# Designing a minibinder for a Campylobacter reductase

The target is NADPH-dependent 7-cyano-7-deazaguanine reductase from Campylobacter jejuni subsp. jejuni serotype O:23/36.

Target sequence: MRYGEKEIKEFDVENMEIWPNDAKNDYIIKITLPEFMCCCPRSGYPDFATIYLEYMPDKFVVELKAIKLYINTFMYRNVSHEASINEIYNTLKDKLKPKWIKVVGDFNPRGNVHTVIECRSDMVVPK

Starting binder, 92 residues: GHHEDEEELEEAQRKFLRAMRRIMRRLERLLNGEEEGEEGEGGYEAVEKLFERPEARQAHRNFIRKIPNQGFQVSEEDVDEYIREMKRIANQ

Modelled complex:
Amino acid sequence: MRYGEKEIKEFDVENMEIWPNDAKNDYIIKITLPEFMCCCPRSGYPDFATIYLEYMPDKFVVELKAIKLYINTFMYRNVSHEASINEIYNTLKDKLKPKWIKVVGDFNPRGNVHTVIECRSDMVVPK
Amino acid sequence: GHHEDEEELEEAQRKFLRAMRRIMRRLERLLNGEEEGEEGEGGYEAVEKLFERPEARQAHRNFIRKIPNQGFQVSEEDVDEYIREMKRIANQ
Repeated sequence: MRYGEKEIKEFDVENMEIWPNDAKNDYIIKITLPEFMCCCPRSGYPDFATIYLEYMPDKFVVELKAIKLYINTFMYRNVSHEASINEIYNTLKDKLKPKWIKVVGDFNPRGNVHTVIECRSDMVVPK
Repeated sequence: GHHEDEEELEEAQRKFLRAMRRIMRRLERLLNGEEEGEEGEGGYEAVEKLFERPEARQAHRNFIRKIPNQGFQVSEEDVDEYIREMKRIANQ
């Protein structure tokens, strides 16, 4: 059946499954997503990375399959390293509304350049 | 149930991502001539240079665009076709 294949679309963030956090203690969830890909906005060259997600849940925790599906939507996106990680950070922050969140994109080196992008909700900007 | 379809999709996407990484490594070797002793561009540099060509970008987009329509299933024939096309463009 080919129609089902054409309806396999981009994951919709509104449908990202989340669960109530019923734990009484504060704790940190750490999730490593080692198979991230996006494409260079200029050339389309595939950029590979590991995504590290860390958050202290408030009311919600994310279902693990849902986060994997969301991350995989970037595989055909033409988007910079910086833009992809910032988008992921903002999306997860807004969806999960955690007490604290950090998203790190550790991109495979190209030449002699290794790029790591880190977004944190507790980041202090020097004045 | 409903999660079985999502689990199958996630697994298929993961296999594709691994395949794409393997494809890029294979292309890097092919463009480097597969000759270990020769000094030359790094494998990634040759592929990056290839991707500066509009034809290579289009071939890549065509490959990537069809994957969702196949439920993210990637056959050996799909990989071989992609590699052949990229190598053909590189030799122009």

The site combines hydrophobic and aromatic target residues, including Met37, Tyr45, Pro46, Phe48, Leu69 and Met75, with charged ones such as Glu35, Lys68 and Arg110. The binder meets it mainly through three helices, and the starting design is the first lead. All structures and binding outcomes here are computed, not measured. Mutations are always in the binder.

1. Problem: Leu9 to Tyr with Arg18 to Lys: tighter, looser or the same binding? Solution: Looser, by prediction. In the current lead's first helix, Leu9 rests against target Ile8 and Leu69, and Arg18 forms a salt bridge with target Glu35. The variant cannot be placed reliably, so neither mutation can be singled out.

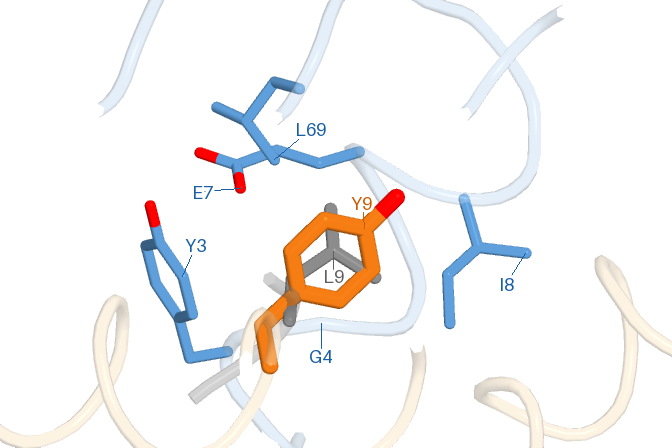
Leu9 to Tyr near target Ile8 and Leu69, with the old side chain gray, the new one orange and target residues blue. The close-ups each come from a single predicted structure, whose polar contacts are dashed; the description keeps to bonds found in a majority of the models.

2. Problem: Should Leu17 to Arg and Arg57 to Asp go into affinity maturation? Solution: No; they greatly undermine predicted binding. Leu17 lies against target Glu35, Met37 and Met75, while Arg57, in the third helix, touches target Ser43. No dependable pose emerges, but a charge between two methionines is plausibly costly.

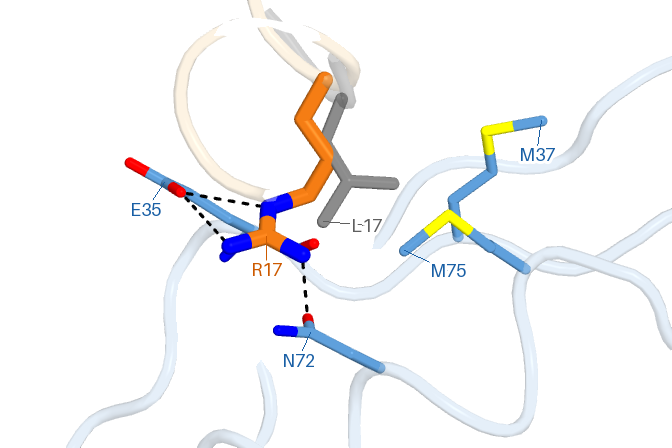
Leu17 to Arg, with target Glu35, Met37 and Met75.

3. Problem: Is Leu9 to Phe with Met20 to Asp worth pursuing? Solution: No, it is expected to bind far worse. Met20, in the first helix, covers target Met37 and Phe48, a greasy surface that probably suits a carboxylate poorly. With the new pose uncertain, the added bulk of Phe9 may also matter.

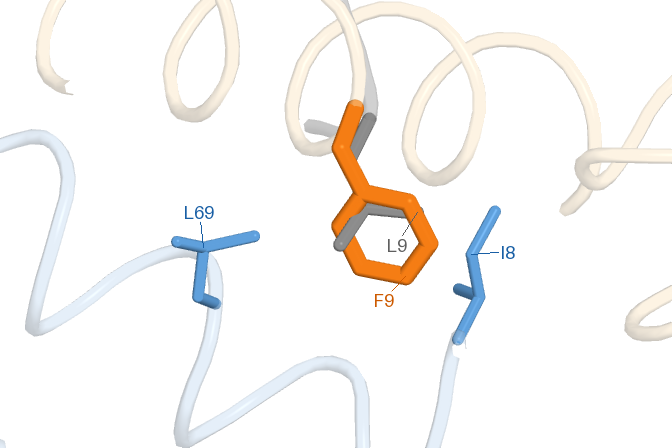
Leu9 to Phe, laid onto the lead's pose beside target Ile8 and Leu69.

4. Problem: What word describes the binding consequence of Arg18 to Pro with Ile64 to Val? Solution: Decline, predicted to be steep. Proline cannot keep the salt bridge to target Glu35 and may distort the first helix. Valine shortens a third-helix side chain that touches target Tyr76. There is no trustworthy pose to separate these effects.

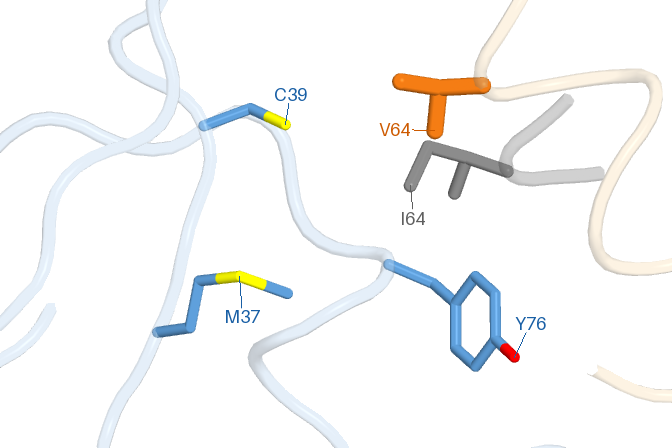
Ile64 to Val, with target Met37, Cys39 and Tyr76.

5. Problem: Good or bad for binding: Glu7 to Leu, Leu9 to Lys and Leu17 to Phe? Solution: Neither; predicted binding is similar, and the lead stays. Leu7 loses the contact with target Lys65, and Lys9 only grazes target Glu7. Phe17 trades target Met75 for Phe36 and Phe48, while binder Met20 gains target Pro46. Gains and losses may cancel.

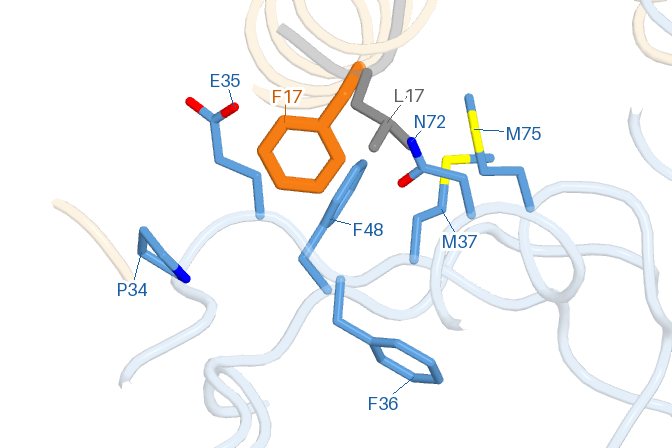
Leu17 to Phe among target Glu35, Phe36, Met37 and Phe48.

6. Problem: Would the binder bind better or worse after Arg21 to His, Glu48 to Leu and Arg57 to Phe? Solution: Worse, the prediction suggests. Arg21 lies on target Phe48, Arg57 meets target Ser43, and Glu48, in the second helix, pairs with target Arg110. Losing that salt bridge could contribute, though the new arrangement is unresolved.

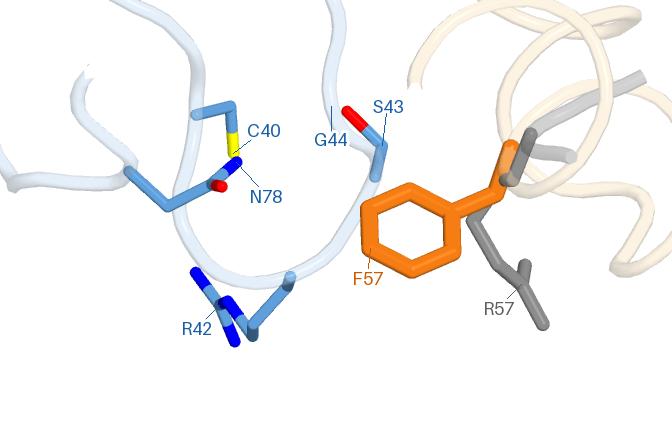
Arg57 to Phe, with target Arg42, Ser43 and Gly44.

7. Problem: What is the verdict on Leu17 to Asn with Arg18 to Lys: tighter, looser or the same? Solution: Much looser, as computed. No reliable complex results, but small, polar asparagine probably replaces leucine poorly against target Met37 and Met75. Lys18 may also alter the pairing with target Glu35.

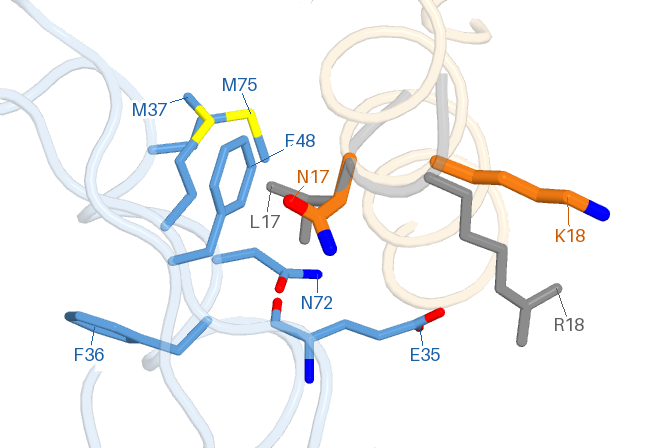
Leu17 to Asn and Arg18 to Lys, laid onto the lead's pose near target Glu35, Met37 and Met75.

8. Problem: Do Glu6 to His, Leu9 to Pro and Arg21 to Glu belong in affinity maturation? Solution: No; predicted binding falls sharply. All three sit in the first helix, where Glu6 and Leu9 touch target Leu69 and Arg21 touches target Phe48. Helix disruption by proline is one plausible cause, with no settled pose to confirm it.

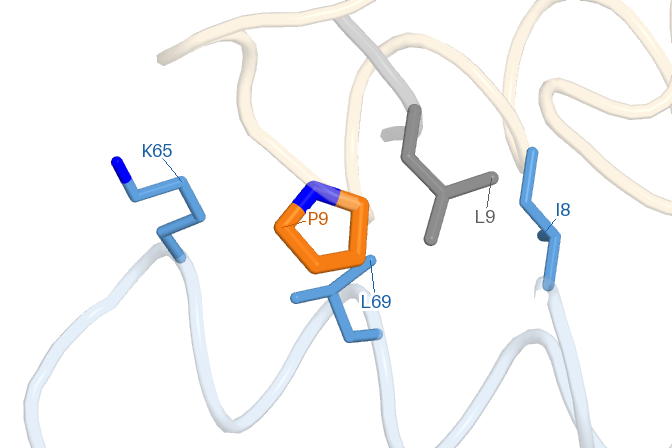
Leu9 to Pro, laid onto the lead's pose near target Ile8, Lys65 and Leu69.

9. Problem: Is the design with Leu9 to Tyr, Leu17 to Asn and Tyr44 to Trp worth pursuing? Solution: No, it is modelled to bind far worse. It repeats two mutations from weaker designs and enlarges a second-helix ring lying against target Arg110 and Gly111. Its placement is uncertain, but polarity at position 17 is again a suspect.

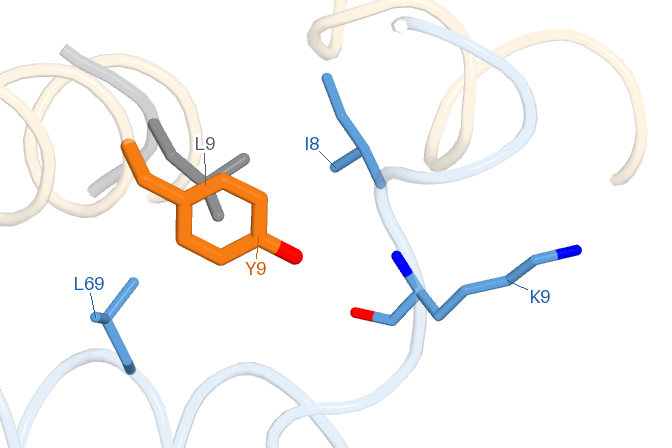
Leu9 to Tyr, laid onto the lead's pose near target Ile8, Lys9 and Leu69.

10. Problem: What follows for binding from Glu6 to Ala with Val47 to Ala? Solution: Improvement, predicted to be large, making this the current lead. Ala6 leaves target Leu69 and just brushes Lys65. Ala47, in the second helix, still touches target Tyr45, while binder Phe51 loses target Pro46. These contacts do not explain the gain; alanine's preference for helices might.

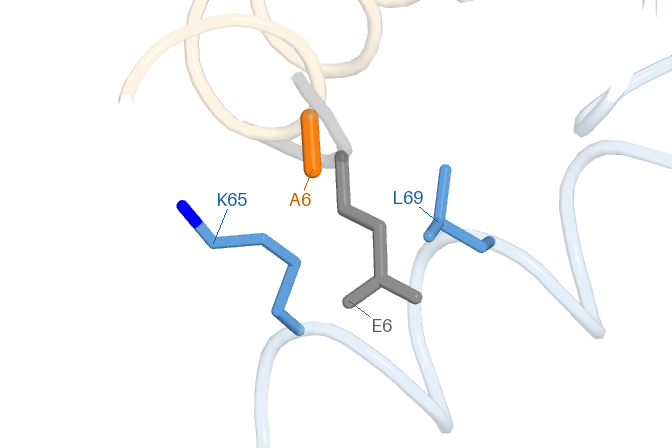
Glu6 to Ala, with target Lys65 and Leu69.

11. Problem: Good or bad for binding: Glu4 to Leu, Arg14 to Gln and Met24 to Val? Solution: Good, by prediction, and all three join the current lead. Leu4, in a loop, newly reaches target Gly4; Gln14 gives up a faint contact with target Glu35; and Val24 keeps target Tyr45, Pro46 and Phe48. Binder Gln13 gains a hydrogen bond to the backbone of target Leu69, and Phe16 replaces Ile64 against target Tyr76. A closer fit may outweigh Arg18's lost salt bridge.

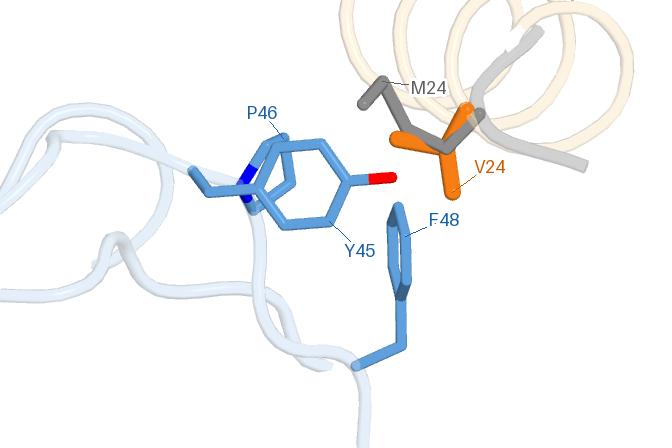
Met24 to Val, with target Tyr45, Pro46 and Phe48.

12. Problem: Would binding be better or worse after Arg57 to Gln, Arg61 to Met and Asn69 to Gln? Solution: Worse, as modelled. Gln57 only skims target Arg42 and Ser43, Met61 still finds no steady partner, and Gln69 loses target Arg2. Binder His60 also leaves target Pro46, suggesting that the third helix sits less snugly.

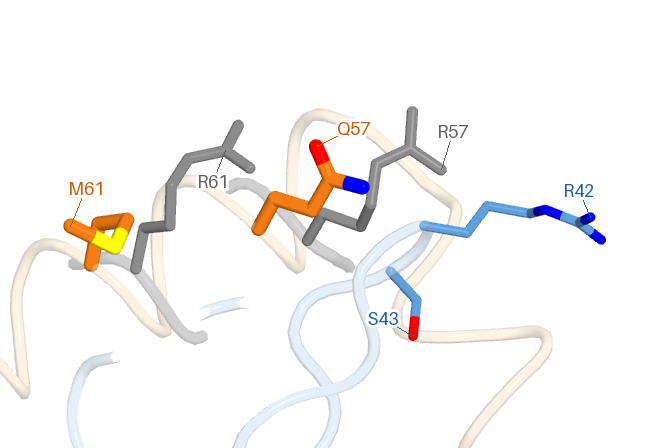
Arg57 to Gln and Arg61 to Met, with target Arg42 and Ser43.

13. Problem: Glu10 to Asp with Val24 to Met: tighter, looser or the same? Solution: Looser, the prediction says. Both positions keep their partners, including the salt bridge from position 10 to target Lys68. Despite gains elsewhere, Gln13 loses its backbone hydrogen bond, Phe16 leaves target Tyr76 and Pro68 leaves target Glu5, so the cost may be indirect.

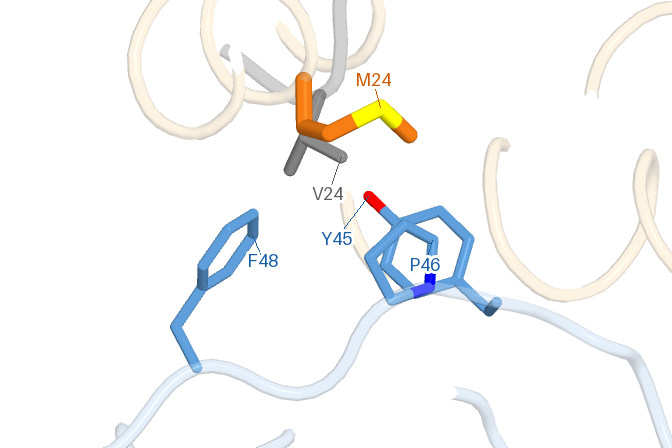
Val24 to Met, with target Tyr45, Pro46 and Phe48.

14. Problem: Should His3 to Glu and Arg65 to Asp go into affinity maturation? Solution: No; they weaken predicted binding. His3 grazes target Glu7, whereas Glu3 makes a backbone hydrogen bond with target Arg2. Asp65, at a previously free position, brushes target Lys9. Arg18 regains its salt bridge, but the same Gln13, Phe16 and Pro68 contacts disappear, perhaps a poor trade.

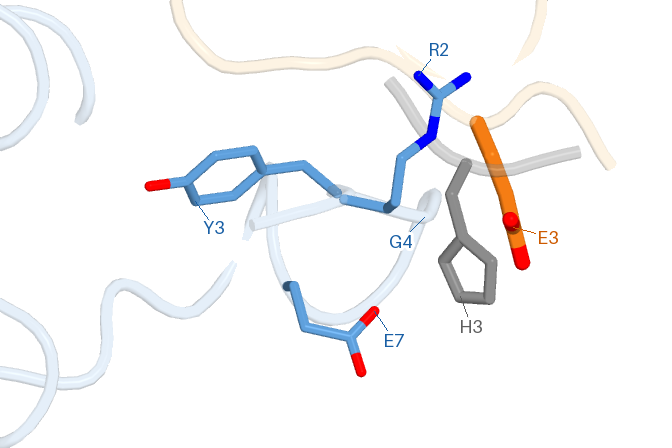
His3 to Glu, with target Arg2, Tyr3, Gly4 and Glu7.

15. Problem: Is Glu45 to Gln with Arg57 to Gln worth pursuing? Solution: Not for binding, which is predicted to be about unchanged, so the lead stays. Gln45 settles closer to target Gly111, and Gln57 keeps target Ser43. The positive charge at position 57 therefore looks dispensable here.

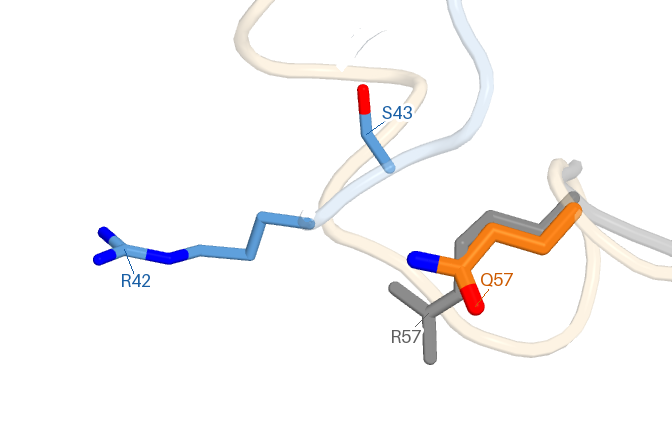
Arg57 to Gln, with target Arg42 and Ser43.

16. Problem: What word sums up binding after Glu10 to Gln, Arg21 to Tyr and Arg57 to Phe? Solution: Decline, computed to be large. Gln10 still touches target Lys68 but cannot form the salt bridge, and Gln13's backbone hydrogen bond disappears. Tyr21 keeps target Phe48 and Phe57 adds target Gly44, so the lost polar interactions are plausible causes, even though Arg18's salt bridge returns.

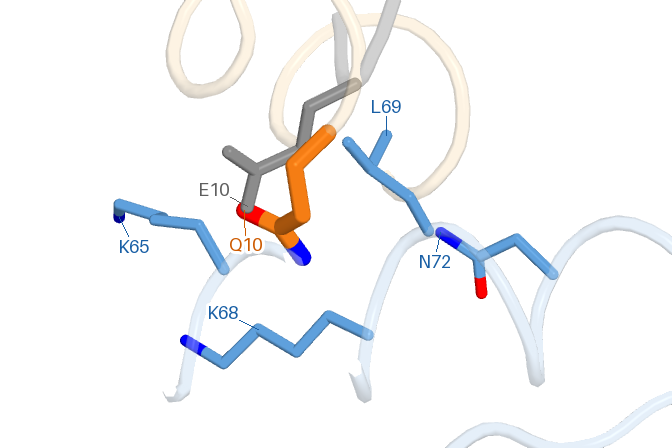
Glu10 to Gln, with target Lys65, Lys68, Leu69 and Asn72.

17. Problem: Good or bad for binding: Met20 to Phe, Glu45 to Ser and Phe72 to Val? Solution: Very bad, by prediction. A rigid ring at position 20 may crowd target Met37 and Phe48, while valine may fall short of target Ile8, which the loop residue Phe72 reaches. Glu45 has little contact to lose. Without a credible pose, these remain guesses.

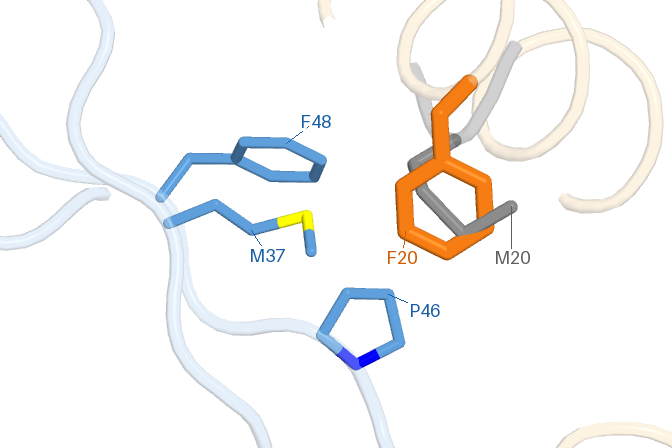
Met20 to Phe, with target Met37, Pro46 and Phe48.

The best overall is design 11, predicted to bind far better than the start. It carries Glu4 to Leu, Glu6 to Ala, Arg14 to Gln, Met24 to Val and Val47 to Ala.

Final sequence: GHHLDAEELEEAQQKFLRAMRRIVRRLERLLNGEEEGEEGEGGYEAAEKLFERPEARQAHRNFIRKIPNQGFQVSEEDVDEYIREMKRIANQ

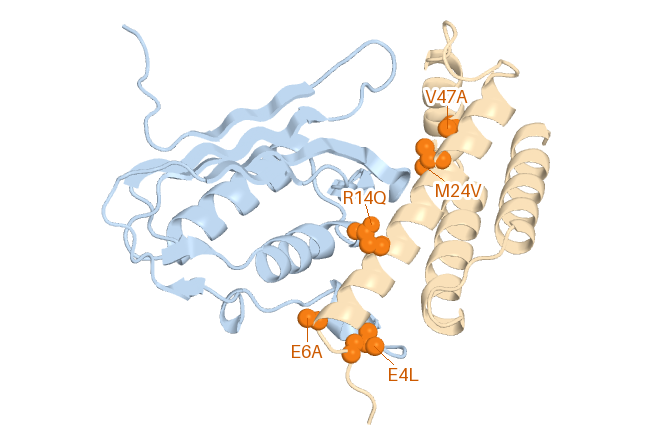
The final complex, with the target pale blue, the binder pale orange and side chains that differ from the start as orange spheres.

The predictions favor a hydrophobic stripe along the binder's first helix: Leu9 against target Ile8 and Leu69, Phe16 and Leu17 against target Met75, Met20 against target Met37 and Phe48, and Val24 against target Tyr45 and Pro46. Polar anchors accompany it, with acidic Glu10 and Glu48 facing target Lys68 and Arg110, Gln13 hydrogen bonding to target Leu69 and Asn72, and Tyr44 to target Arg110. Alanines at positions 6 and 47 are favored as a pair, and Phe17 and Gln57 appear tolerated.

The predictions disfavor designs with proline in the first helix, polar residues at 17, aspartate or phenylalanine at 20, or no acid at 10 or 48. Because every design combines mutations, each of these single-position lessons is an inference.